# Reshaping a minibinder for a Fis family regulator

The target is a Fis family transcriptional regulator from Burkholderiaceae.

Target sequence: MLNELTRLTYLSFYMWKAGIGEIDLAVYQAAEDALNQAVAGAERTGVWHLPESHIRALEQMLVAYDGQIATVSARTYMEAVIRLDRVLSQNTPQSPVAKMLATEQLKIRAAGFNS

Starting binder: SFDNLSEETLLKIIAYQIFAAIFRSLLKKYPGDPKKFDEAFEALIEGKMPDKEAKKLARQGLVSDKYVKYAKKFIKKNFKNFRKN

Every structure and change in binding here is computed, not measured.

## 1. Y16→M

Each variant faces the baseline, the best design so far. In the starting binder, Y16 rests against target L8, Y65 and I69 and hydrogen-bonds to D66. When it comes to Y16→M, predicted binding gets far worse. No reliable pose emerges, perhaps because methionine supplies neither ring nor hydroxyl.

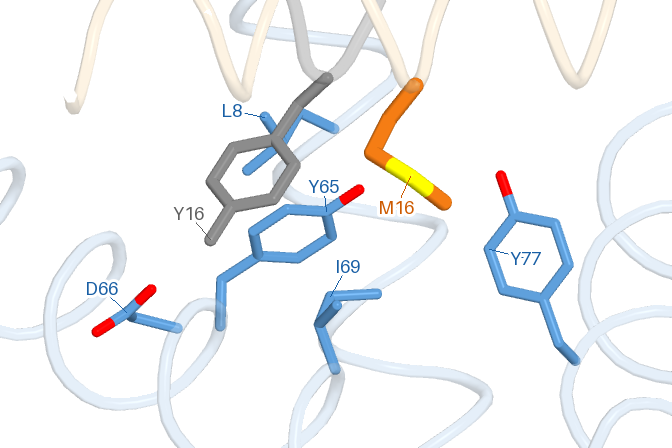
Y16→M, with the old side chain gray, the new one orange, and target L8, Y65, D66, I69 and Y77 blue. Throughout, dashed lines are the polar contacts of just the one model drawn; the discussion ignores those that don't recur across predictions.

## 2. S1→I

S1, in the binder's opening loop, touches target W48. Modeling suggests that with S1→I the binder roughly retains its affinity. Isoleucine only grazes W48, so its extra hydrophobic surface probably goes unused.

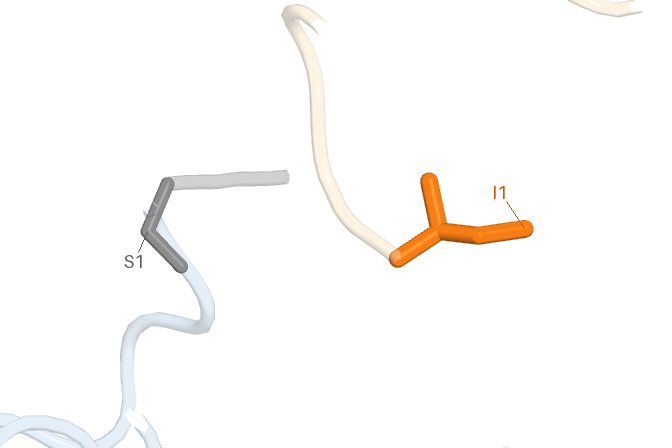
S1→I, with the old binder overlaid on the new pose and no target residue near enough to draw.

## 3. L5→V + L27→R

The binder's L5 meets target I55, and its L27 meets target M78. With both replaced, the predicted interface looks worse than the baseline's. The binder's placement is uncertain. Valine's shorter reach or arginine's charge beside a nonpolar residue could be responsible.

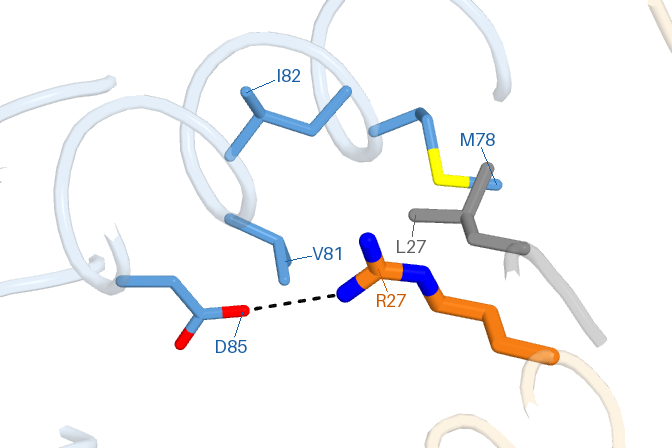
L27→R near target M78, V81, I82 and D85.

## 4. S1→N + A20→V

Binder S1 touches target W48, while A20, on the binder's first helix, scarcely reaches target L11 and Y77. With this pair, predicted binding weakens. Asparagine only brushes W48, and valine skims target L11, Y65 and Y77. These faint contacts don't explain the loss.

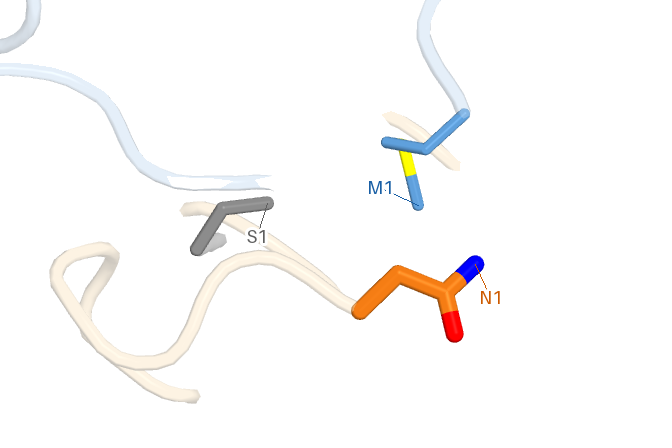
S1→N near target M1, with the old binder overlaid on the new pose.

## 5. N85→Y

The binder's last residue, N85, just reaches target S73. Modeling suggests that N85→Y leaves affinity about level. Tyrosine brushes target S73, A74 and R75, probably too lightly to matter.

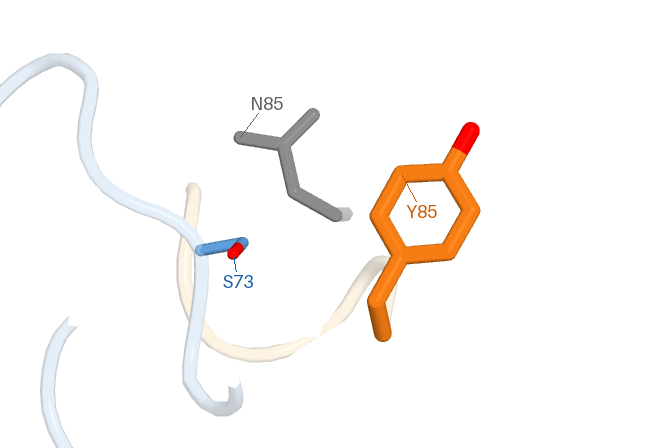
N85→Y beside target S73, with the old binder overlaid on the new pose.

## 6. S1→I + F2→I

Binder S1 sits against target W48, and binder F2 against target M1, L2, L5 and L50. With two isoleucines, the predicted interface is likely on par with the baseline's. The first grazes W48 and the second keeps L2 and L50, suggesting that a smaller hydrophobic residue suffices at position 2.

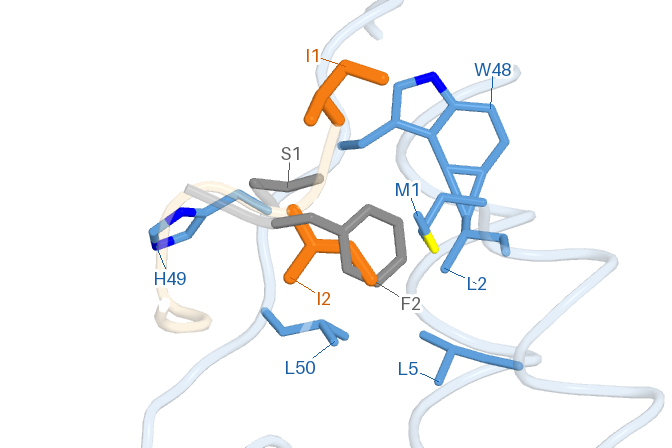
S1→I + F2→I among target M1, L2, L5, W48, H49 and L50.

## 7. F23→M

F23, on the binder's first helix, lies against target Y77, M78 and V81. With F23→M, predicted binding falls sharply. The model finds no dependable arrangement. This hydrophobic patch may need a broad, rigid ring that flexible methionine cannot imitate.

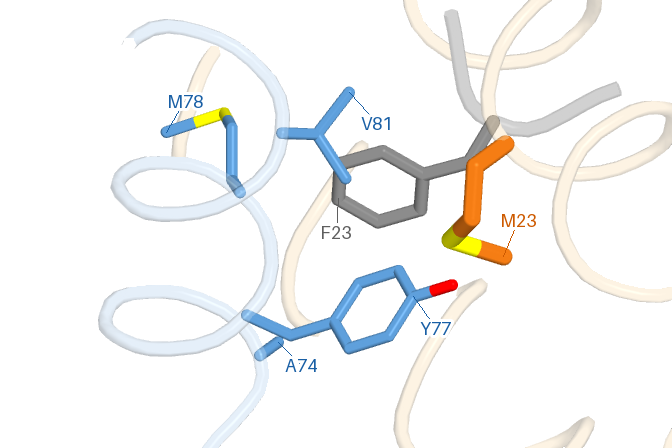
F23→M beside target A74, Y77, M78 and V81.

## 8. S1→V

Valine replaces the binder's S1, which touches target W48. Modeling suggests that affinity holds about steady. Valine makes no lasting target contact, so its hydrophobicity probably adds little.

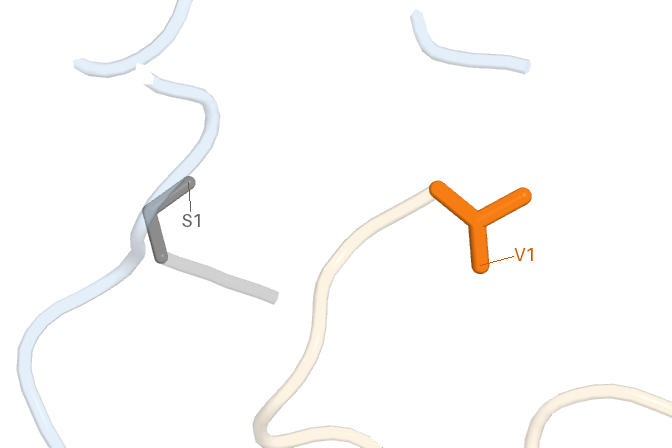
S1→V, with the old binder overlaid on the new pose and no target residue within drawing range.

## 9. Q17→A

Q17, on the binder's first helix, leans on target E4. With Q17→A, the predicted interface looks better, and this variant becomes the baseline.

Alanine still touches E4. Elsewhere, binder N81 gains a hydrogen bond to the backbone of target V72, while binder I13 and F82 lose some packing. A smaller side chain may let the helix settle more comfortably, and alanine favors helices, but the contacts give no clear cause.

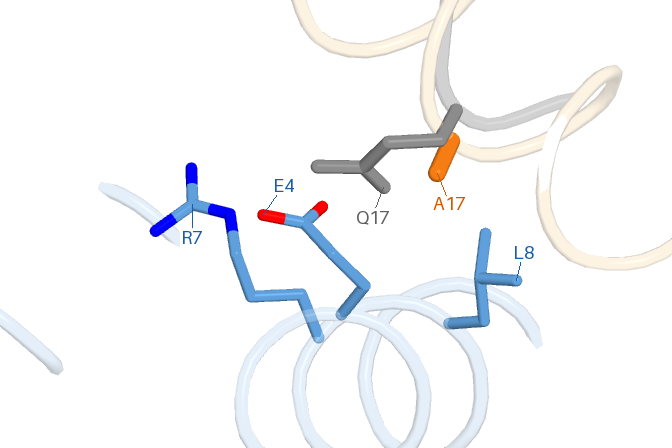
Q17→A beside target E4, R7 and L8.

## 10. F19→Y + N81→D

Binder F19 meets target Y77. N81, on the binder's fourth helix, touches target A70 and hydrogen-bonds to the backbone of I69 and V72. When both are replaced, predicted binding gets far worse, with no trustworthy pose. Aspartate cannot donate hydrogen bonds as asparagine does, though tyrosine's added hydroxyl could also be at fault.

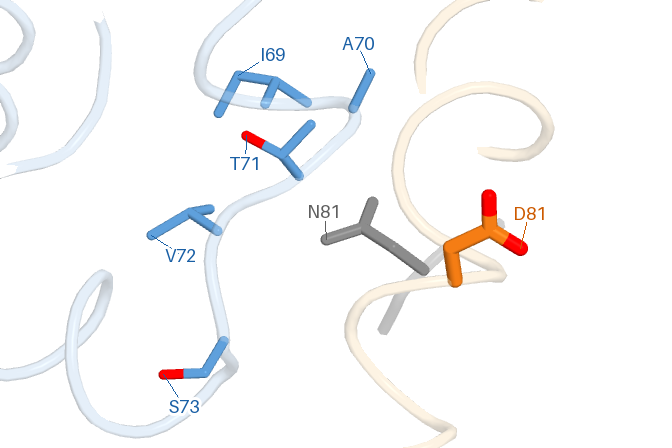
N81→D alongside target I69, A70, T71, V72 and S73.

## 11. L5→F + A20→D

Binder L5 touches target I55, and binder A20 hardly reaches target L11 and Y77. Modeling suggests that the binder gains affinity, and both replacements join the baseline.

Phenylalanine spreads across target I55, L58 and E59. Aspartate forms a salt bridge with target R7 and rests on L11. Broader packing and charge pairing are both plausible benefits, and their effects cannot be separated here.

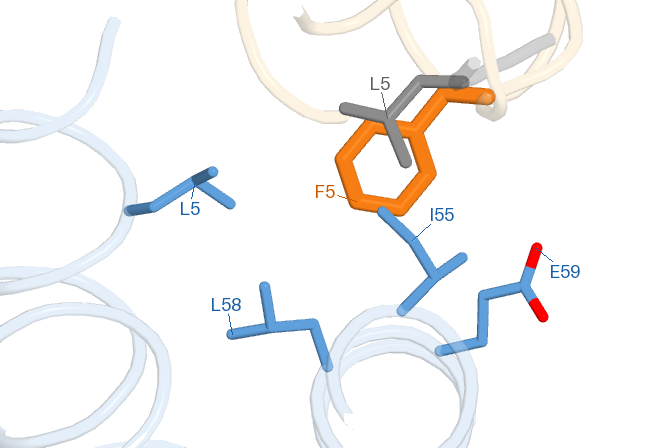
L5→F among target L5, I55, L58 and E59.

## 12. Y16→M + A17→V

Binder Y16 contacts target L8, Y65, I69 and D66, while binder A17 meets target E4. The predicted interface for this pair looks much worse than the baseline's. Valine keeps E4. Methionine touches target L8, L62, Y65 and D66 but loses I69 and the hydrogen bond to D66. Given variant 1, losing tyrosine is the likelier cause.

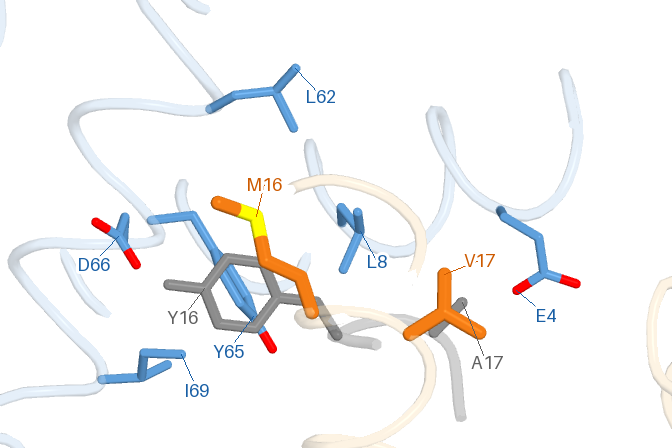
Y16→M + A17→V facing target E4, L8, L62, Y65, D66 and I69.

## 13. N85→H

In this baseline, binder N85 rests against target S73. With N85→H, predicted binding stays about where it was. Histidine finds no steady partner, suggesting that this terminal contact contributes little.

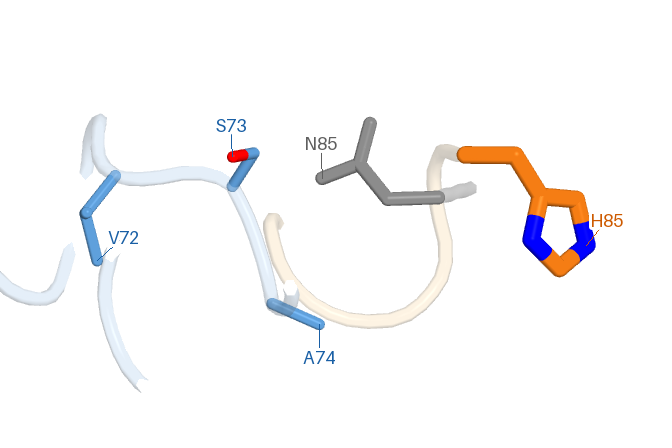
N85→H near target V72, S73 and A74.

## 14. S1→I

Binder S1 now shares a backbone-to-backbone hydrogen bond with target W48. Modeling suggests that S1→I costs affinity. Isoleucine lies against W48, but the bond is gone, perhaps because the loop shifts. The baseline in variant 2 had no such bond to lose, which may explain the different outcomes.

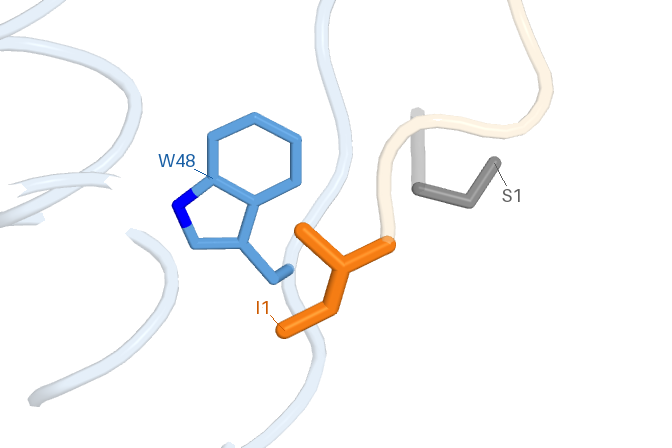
S1→I beside target W48.

## 15. K12→G + L27→F

Binder K12 forms a salt bridge with target D66, and binder L27 touches target M78. With both replaced, the predicted interface is likely poorer than the baseline's. Phenylalanine keeps M78, while glycine gives up the bridge and may loosen the helix. That points toward K12→G, although neither replacement is tested alone.

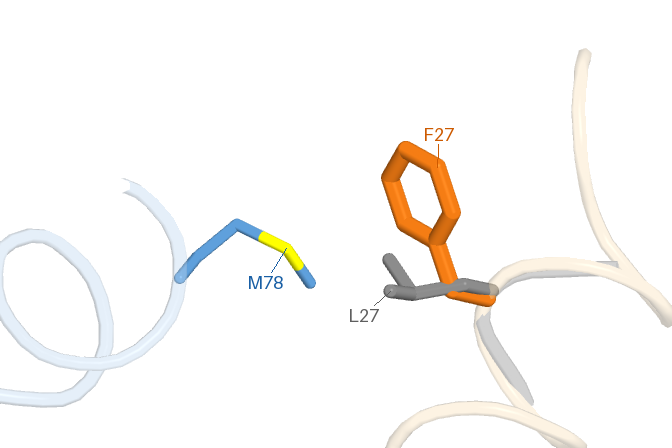
L27→F beside target M78, with the old binder overlaid on the new pose.

## 16. F2→M

Binder F2 now nestles among target M1, L5, W48 and L50. When it comes to F2→M, predicted binding barely changes. Methionine keeps M1 and L5, again suggesting that this site can do without a ring.

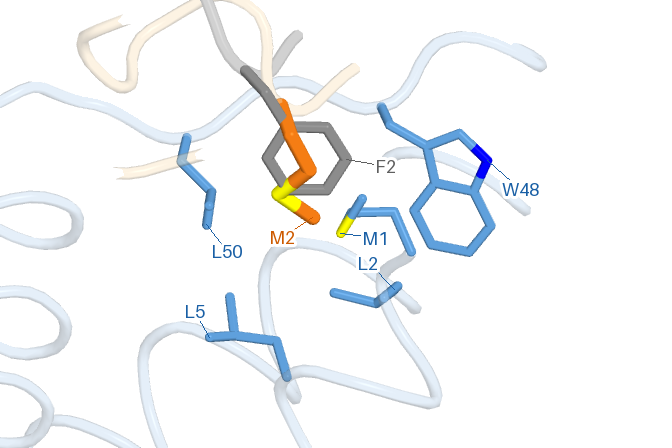
F2→M among target M1, L2, L5, W48 and L50.

## 17. F2→Y + A17→L

Binder F2 occupies that same hydrophobic cluster, and binder A17 touches target E4. Modeling suggests that the binder loses affinity with this pair. Tyrosine hydrogen-bonds to the backbone of target M1 and L2 but leaves L5, W48 and L50. Leucine reaches target E4 and L8. Either lost packing at position 2 or crowding at 17 could explain the decline.

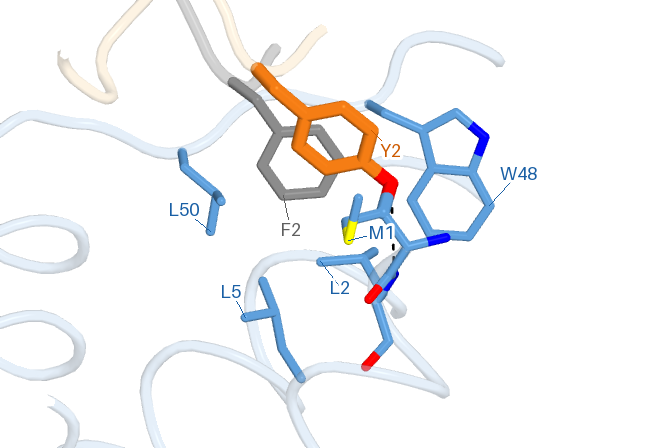
F2→Y near target M1, L2, L5, W48 and L50.

## 18. D20→Y

Binder D20 pairs its charge with target R7 and touches L11. With D20→Y, the predicted interface looks better than the baseline's, and the replacement is kept.

Tyrosine spans target R7, L11, V81 and L84. Binder R24 also leaves V81 and the like-charged R7 to form a salt bridge with target D85. Filling this largely hydrophobic site, together with the new charge pair, probably outweighs the lost bridge.

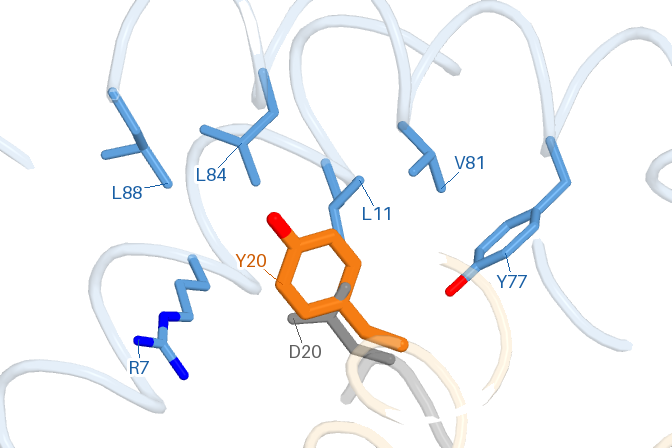
D20→Y among target R7, L11, Y77, V81, L84 and L88.

## What this target wants

The best design is variant 18, carrying L5→F + Q17→A + A20→Y relative to the start. It is predicted to bind far better than the starting binder, with a confidently modeled interface.

Final binder: SFDNFSEETLLKIIAYAIFYAIFRSLLKKYPGDPKKFDEAFEALIEGKMPDKEAKKLARQGLVSDKYVKYAKKFIKKNFKNFRKN

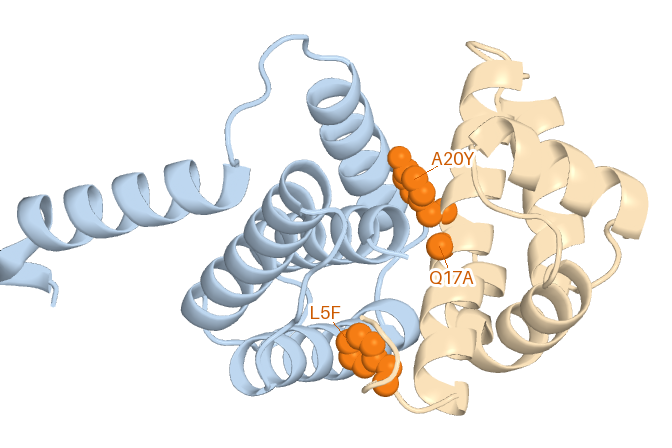
The final complex, with the target pale blue, the binder pale orange and side chains that differ from the start as orange spheres.

The predictions favor an aromatic face on the binder's first helix: Y16 to pack and hydrogen-bond at target D66, Y20 to reach target L11, V81 and L84, and F23 to cover target Y77 and M78. Among these rings, small alanine suits position 17 better than glutamine.

Evidence from paired replacements is less direct, but supports keeping the binder's F5, F19 and L27 on hydrophobic surface, K12 opposite target D66, and N81 as a hydrogen-bond donor to the target backbone. Binder position 2 accepts several nonpolar side chains, and position 85 is indifferent to those tried.

The predictions discourage methionine at binder positions 16 and 23, isoleucine at 1 once serine's backbone bond has formed, and, more tentatively, added bulk at 17.